Interviewer: The target is the copper-sensing transcriptional repressor CsoR from Bacillota: MEKGLCDEARARIINRFRRIEGQARGIQRMLAEHQDCREIIGQISALKAAVENAGKAFLIDYVEKCLEEELARGGDYRKTLREALSLLLTSRLS

The starting antibody Fv, numbered sequentially along each chain, is: VH: EVKLLESGPGLVAPSESLSITCTISGFLLTDHDVSWIRQPPGKGLEWLGVITSQGFTFFNSLFKSRLSITRDNSKSQVFLEMDSLQTDDTAMYYCAKFDEDDDKLYWGQGTSVTVSS VL: EIVMTQSPKFMSTSIGDRVNITCKATQNIHELVTWYQQKPGQSPQALIFLADKRNTGVPARFTGSGSGTDFTLTINNVKSEDLADYFCLQTYEYPLTFGSGTKLEIK

Structure prediction before any mutation:
Amino acid sequence: MEKGLCDEARARIINRFRRIEGQARGIQRMLAEHQDCREIIGQISALKAAVENAGKAFLIDYVEKCLEEELARGGDYRKTLREALSLLLTSRLS
Amino acid sequence: EVKLLESGPGLVAPSESLSITCTISGFLLTDHDVSWIRQPPGKGLEWLGVITSQGFTFFNSLFKSRLSITRDNSKSQVFLEMDSLQTDDTAMYYCAKFDEDDDKLYWGQGTSVTVSS
Amino acid sequence: EIVMTQSPKFMSTSIGDRVNITCKATQNIHELVTWYQQKPGQSPQALIFLADKRNTGVPARFTGSGSGTDFTLTINNVKSEDLADYFCLQTYEYPLTFGSGTKLEIK
């Protein structure tokens, strides 16, 4: 089993960031068109949430891979799970 | 299993308001965006707007002045309101969940709305 | 906003034929296109997502291709049950935008 995400999981994370890119371009367009400031701030808040959600999705995929590897070795998956959850909680992605 | 079910008035008089409820199951409104889409008879699909997982709304600029989208997360419901209906607002109205993992919309069955005097 | 220009609007074809339906975006949207099939009286059903990935249960005769701005849905060996409307959707940015649709009829 390869270290890191498999190709399918990696592609999903890349696509989330492509949507984040689109949201950022949308904000540039709103600014250039002098759209309402509250709407622009709302879009910025939505972008922040999208980045946080992409990070969470990445960590979830990483944890799943680590757990699969640990189970294949017959190791103690509880320790691996604790370490992954600690990373999520300390990453400030929520 | 993801399900969305639209419930609306069926018939609306011109110049009155439309209210449609989308009841969802199989996912949390706080995890996924929900869009409203309509299809006039014999015509293409029109995206009306979205309420994001974070509760922000975005509207199609052509309809922005007439639309409101709200939700009740505890009841798993999303609400579409549209003001000042005219006969060309006659359409099938759908709610749809956006799935960020596979980049797809999951559609409700739709509810028919006819604007007629 | 991103405009999705879909063609043709109408296609009449014979069983066994190959059909191509195209969508062109006004800017680079990578692979963020979904193709839908809508049979009369039904909700739209996803055929192809992320430009070229076949949705579960979709026959192999449906294929998607393209990236960037130019996208194609290909139906090989058309069958009578393929009578439907087809449309593309971009999910790169809000507002989400649809192609104008293609009505496929079987002669």

Designer: All structures and binding changes here come from a computational model, not from measurement.

Interviewer: What do VH F56Y and VL L50G do to binding?

Designer: Binding is predicted to stay about the same, so the starting design remains our reference. In CDR-H2, tyrosine lies against the target's G42 and S45 just as phenylalanine does. Glycine in CDR-L2 gives up leucine's contact with target N15, which appears dispensable here.

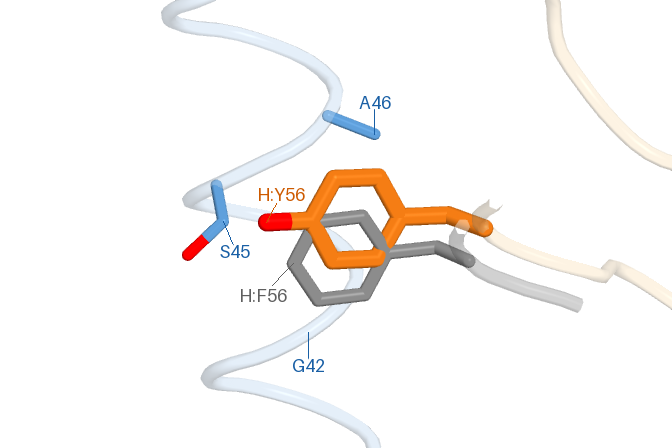
VH F56Y beside target G42, S45 and A46, with the old side chain gray, the new one orange and target residues blue. In every panel, a dashed line is a polar contact in that particular model; a bond that most other predictions lack is treated as absent in the text.

Interviewer: Can I order VH Q54Y with VL E93W without worrying about losing binding?

Designer: No, predicted binding drops. In the reference, VH Q54 rests on target A49, while VL E93 in CDR-L3 touches target G22 and pairs with R29. Tryptophan removes that charge and adds bulk, but the variant has no reliable pose to show which mutation matters.

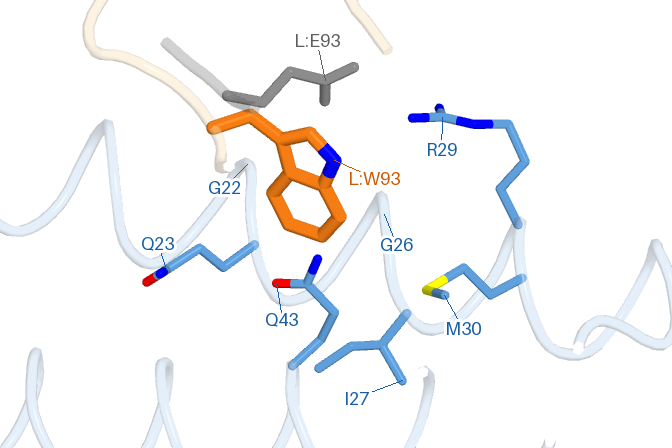
VL E93W among target G22, Q23, G26 and R29.

Interviewer: Is the binder worse than the reference after VH F58L and VL L32R?

Designer: Yes, it is predicted to bind worse, and its placement is uncertain. VH F58 normally packs against target Q43, and VL L32 in CDR-L1 against target N15 and R18. Leucine offers less surface than the ring, and a new arginine could repel R18.

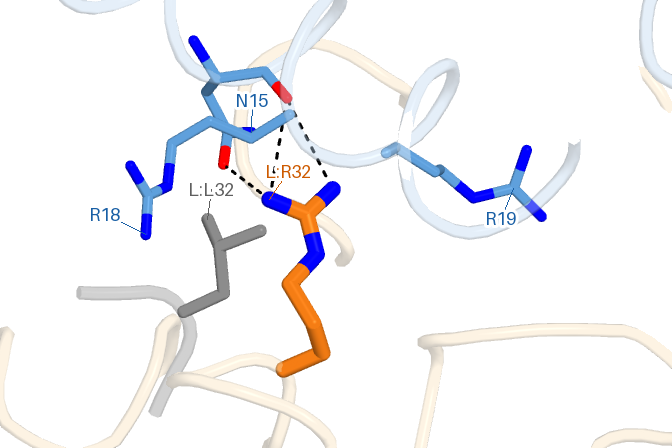
VL L32R near target N15, R18 and R19.

Interviewer: What is the expected outcome of VH F56I, VH E100Q and VL E31Y?

Designer: Binding is predicted to be much weaker, with no dependable pose. Besides replacing the ring over target G42 and S45, this removes acids that form salt bridges: VH E100 in CDR-H3 with target R16, and VL E31 with target R18. Losing both is a plausible cause.

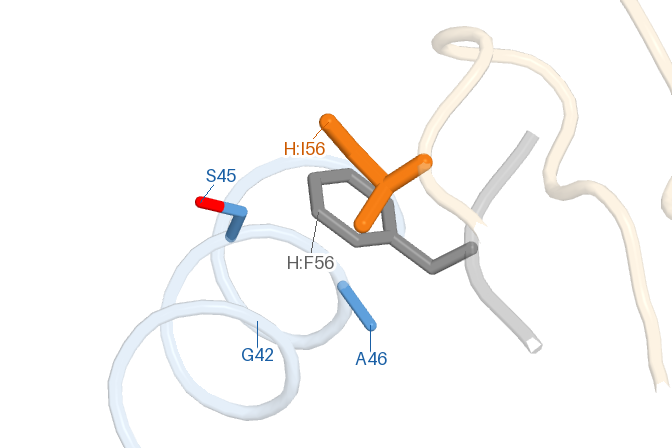
VH F56I beside target G42, S45 and A46.

Interviewer: What follows from VH D103E with VL Y92W?

Designer: Predicted binding becomes far weaker, and the model cannot settle on a pose. VH D103 pairs with target R19, and glutamate keeps its charge. VL Y92 packs against target R18, E21, G22 and R25, hydrogen bonding to E21 and R25. I suspect the tryptophan, which is larger and has no hydroxyl.

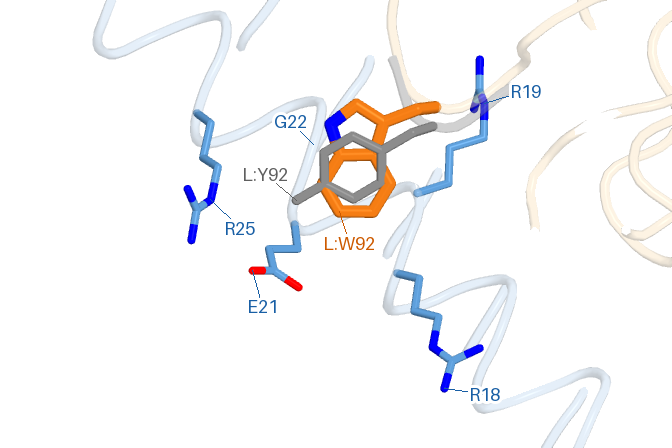
VL Y92W near target R18, E21, G22 and R25.

Interviewer: Can I order VH F56L with VH D103N and keep binding?

Designer: Yes, predicted binding holds steady, and the reference stays. Leucine keeps target S45 and trades G42 for I41. Asparagine loses the salt bridge and only grazes target R19, but VL T91 and Y94 gain hydrogen bonds to that arginine, perhaps compensating.

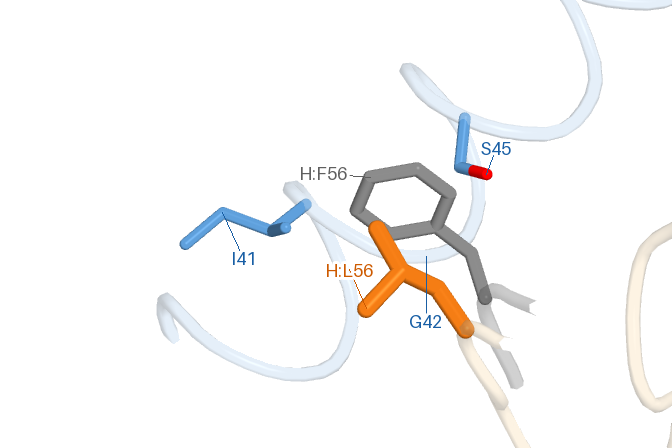
VH F56L near target I41, G42 and S45, with the old binder laid onto the new pose.

Interviewer: Does VH F56Y with VL L32Y make a worse binder than the reference?

Designer: Yes, far worse in the prediction, with no trustworthy pose. VH F56Y was tolerated earlier, so suspicion falls on VL L32Y. The space leucine fills against target N15 and R18 may be too tight for a ring.

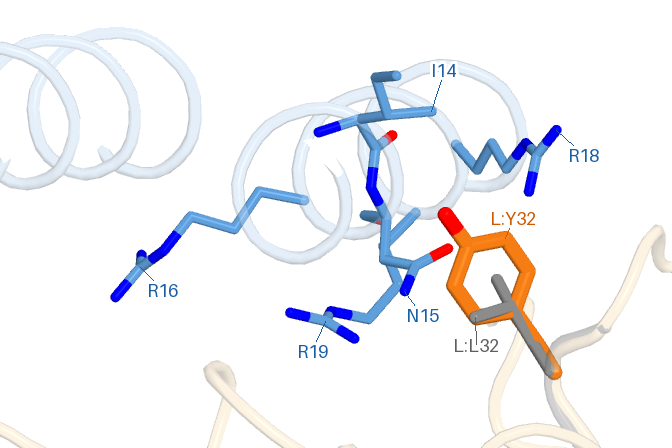
VL L32Y near target N15, R18 and R19, with the variant laid onto the earlier design's pose.

Interviewer: What should I expect from VL L32Y with VL Y92P?

Designer: Predicted binding is diminished, again without a clear pose. Both original residues lean on target R18. Proline also removes the side chain that bonds to target E21 and R25, and may distort CDR-L3.

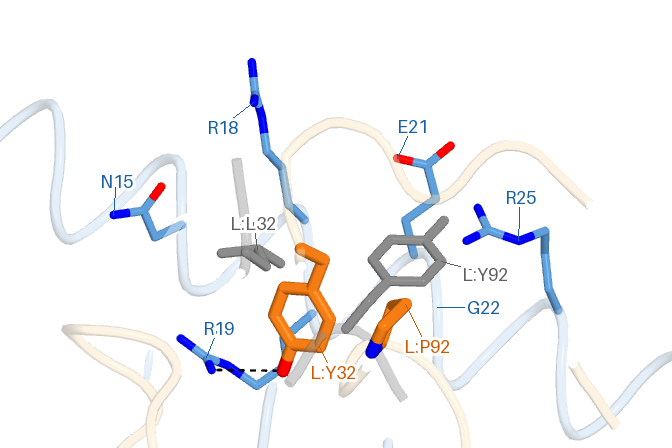
VL Y92P and L32Y around target N15, R18, E21 and R25.

Interviewer: How does binding respond to VH F56H, VL T91V and VL E93Q?

Designer: It is predicted to strengthen, and this variant becomes the reference. Histidine keeps target S45 but leaves G42, while valine, like threonine, only brushes target R19. Glutamine trades the salt bridge with target R29 for a hydrogen bond to the backbone of G22, which its amide can donate and a carboxylate cannot. That may help, though none of the mutations is isolated.

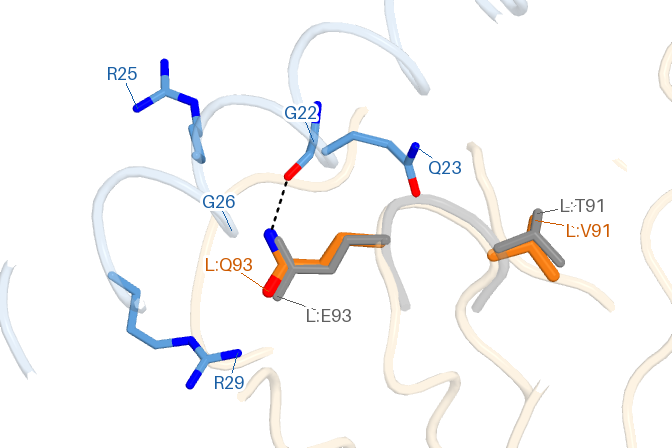
VL E93Q and T91V near target G22, Q23 and R29.

Interviewer: Can I safely order VH F58W with VH F98L?

Designer: No, binding is expected to drop. Tryptophan keeps the contacts VH F58 now makes with target M30 and Q43. In CDR-H3, leucine hardly reaches target R19, where phenylalanine packs. An aromatic face suits arginine's flat end, so that loss may explain the drop.

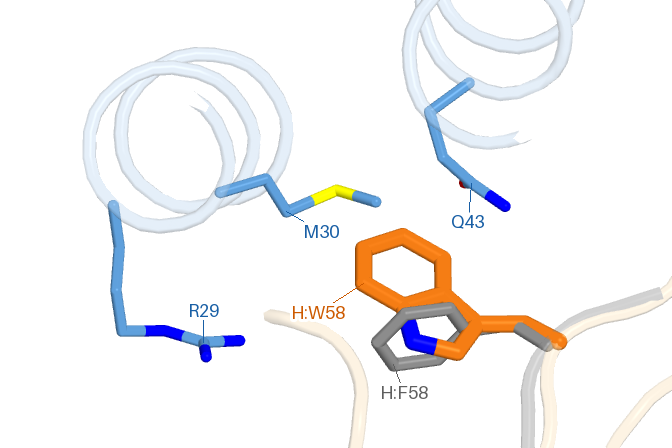
VH F58W beside target R29, M30 and Q43.

Interviewer: Is the binder worse after VH Q54F and VL H30W?

Designer: No, predicted binding is about the same, so neither is kept. Phenylalanine adds target N53 to the A49 contact. In CDR-L1, tryptophan copies histidine, packing on target R18 and hydrogen bonding to E21. VH E100 also gains a salt bridge to target R19, but the added contacts bring no clear benefit.

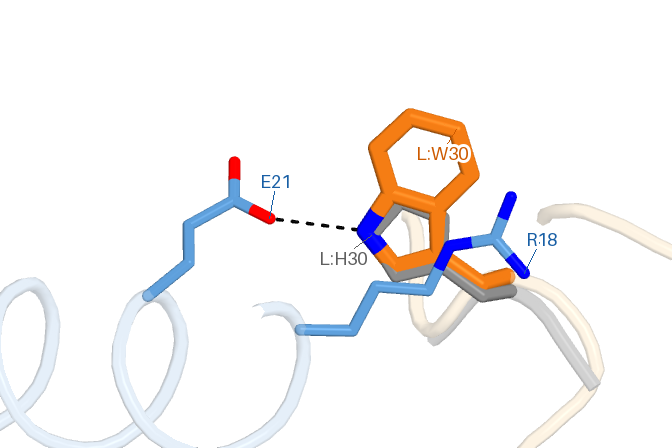
VL H30W beside target R18 and E21.

Interviewer: What is the likely outcome of VH D101L with VL Y92A?

Designer: Binding is expected to weaken greatly, and the pose is unresolved. Leucine cannot make the salt bridge from VH D101 to target R16. Alanine strips away the ring that covers the target helix from R18 to R25. Either could be costly.

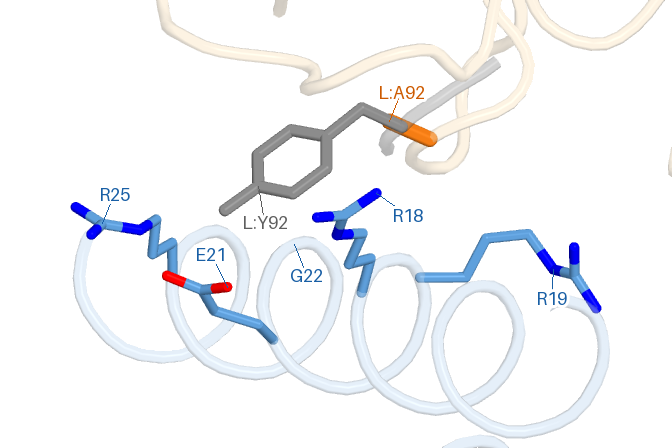
VL Y92A near target R18, E21, G22 and R25.

Interviewer: What consequence do VH T57S, VL E31I and VL Y92R have?

Designer: Predicted binding becomes weaker. Serine loses a marginal contact with target Q43, and isoleucine forfeits the salt bridge to target R18. The new arginine pairs with target E21 but sits close to the equally positive R25. VL H30 and Q93 also lose their hydrogen bonds, so the new pairing apparently cannot cover the losses.

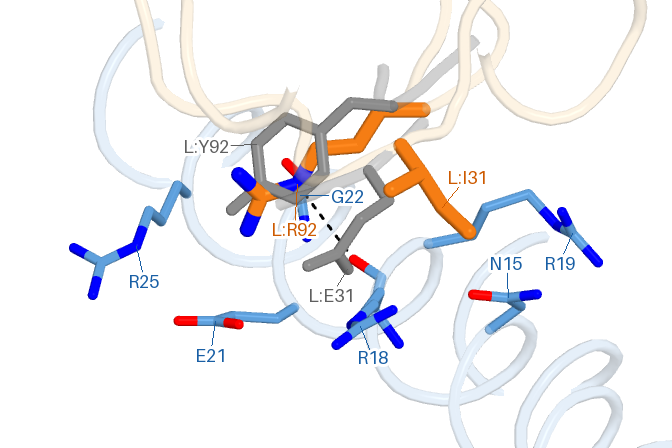
VL Y92R and E31I around target R18, E21 and R25.

Interviewer: Can I order VL L50P, Y92R and Y94F without risking binding?

Designer: No, predicted binding falls sharply, leaving no credible pose. VL L50 only skims target N15, and VL Y94 skims target Q23 and R29. Losing VL Y92 again, with a positive charge in its place near target R25, is a likely contributor, though proline could also disturb CDR-L2.

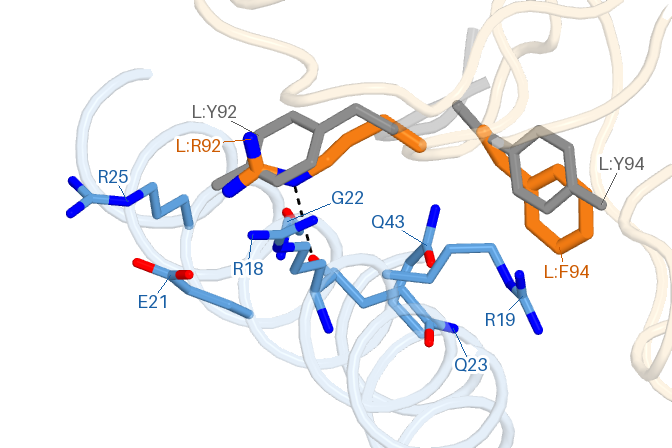
VL Y92R and Y94F near target E21, Q23 and R25.

Interviewer: Do VH T57R and VL H30Y leave a worse binder than the reference?

Designer: No, it is predicted to bind better and becomes the reference. Arginine, like threonine, scarcely meets target Q43. Tyrosine keeps histidine's contact with target R18 and hydrogen bond to E21, and now packs against E21 too. Elsewhere, VH S53 bonds to target N53, VH F58 reaches A46 and VH E100 pairs with R19, so the gain may be spread out.

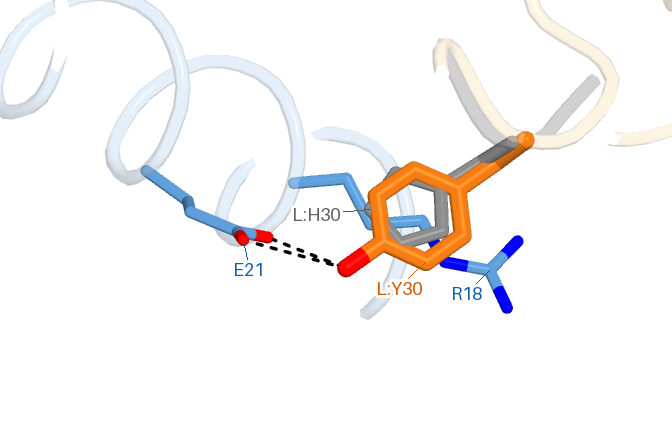
VL H30Y beside target R18 and E21.

Interviewer: What is expected of VH R57M with VL Y30D?

Designer: Modelled binding is far weaker, with no convincing pose. VH R57 has little contact to lose. Aspartate removes the ring lying on target R18 and E21 and brings a negative charge near E21, which seems the likelier problem.

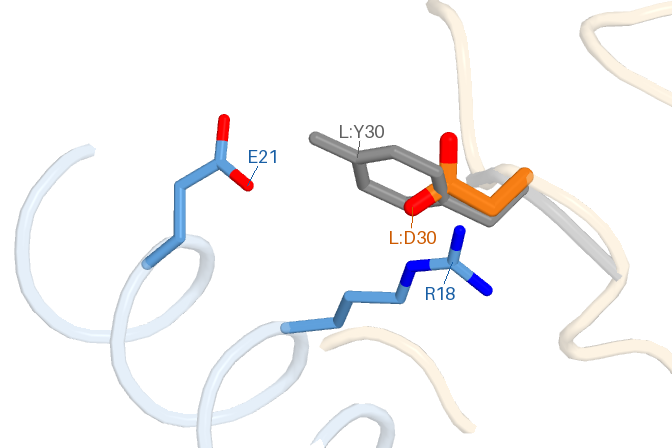
VL Y30D near target R18 and E21, with the variant laid onto the earlier design's pose.

Interviewer: What do VH D103M and VL L96N do to binding?

Designer: Predicted binding becomes stronger, and both are kept. Methionine replaces the salt bridge to target R19 with packing against N15 and R19, plausibly suiting arginine's long stem. VL V91 and Y94 gain hydrogen bonds to R19, and VH D101 trades a backbone hydrogen bond to target R12 for packing. Neither residue at VL 96 touches the target steadily, so contacts do not explain its part.

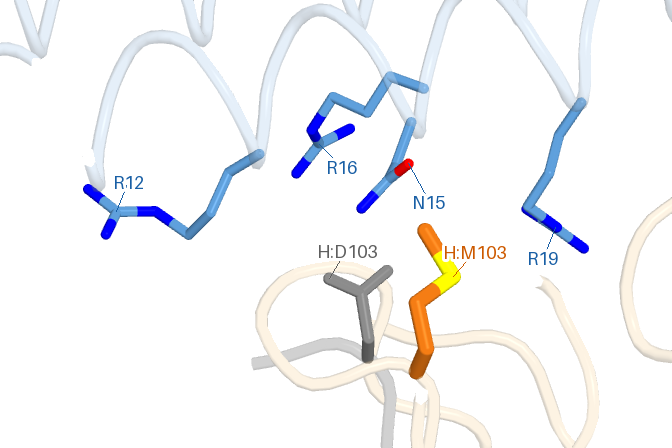
VH D103M among target R12, N15, R16 and R19.

Interviewer: Which design is best overall?

Designer: That last variant, carrying VH F56H, T57R and D103M with VL H30Y, T91V, E93Q and L96N. It is predicted to bind far better than the start, with moderate confidence in the interface: VH: EVKLLESGPGLVAPSESLSITCTISGFLLTDHDVSWIRQPPGKGLEWLGVITSQGHRFFNSLFKSRLSITRDNSKSQVFLEMDSLQTDDTAMYYCAKFDEDDMKLYWGQGTSVTVSS VL: EIVMTQSPKFMSTSIGDRVNITCKATQNIYELVTWYQQKPGQSPQALIFLADKRNTGVPARFTGSGSGTDFTLTINNVKSEDLADYFCLQVYQYPNTFGSGTKLEIK

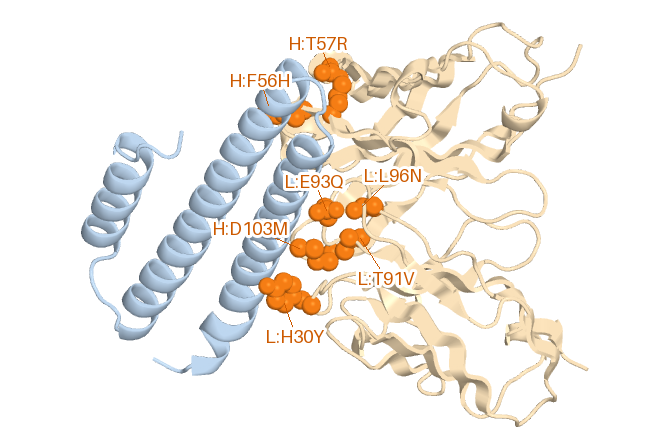
The final complex, with the target pale blue, the binder pale orange and side chains that differ from the start as orange spheres.

Interviewer: What does this target want from a binder?

Designer: The predictions favor acids facing its arginine-rich helix: VH E100 and D101 for target R12, R16 and R19, and VL E31 for R18. Not every arginine needs an acid of its own. Target R19 also takes packing from VH F98 and M103, and a neutral glutamine at VL 93 suits the backbone of G22.

Around target R18, E21 and R25, they favor rings that can hydrogen bond, at VL 30 and especially VL Y92. On the other helix, VH F58 packs against target Q43 and A46, while VH 56 accepts several side chains against S45.

They argue against replacing VL Y92, enlarging VL L32, shrinking VH F98 or placing an acid at VL 30. Since every variant combines mutations, each of these preferences remains an inference.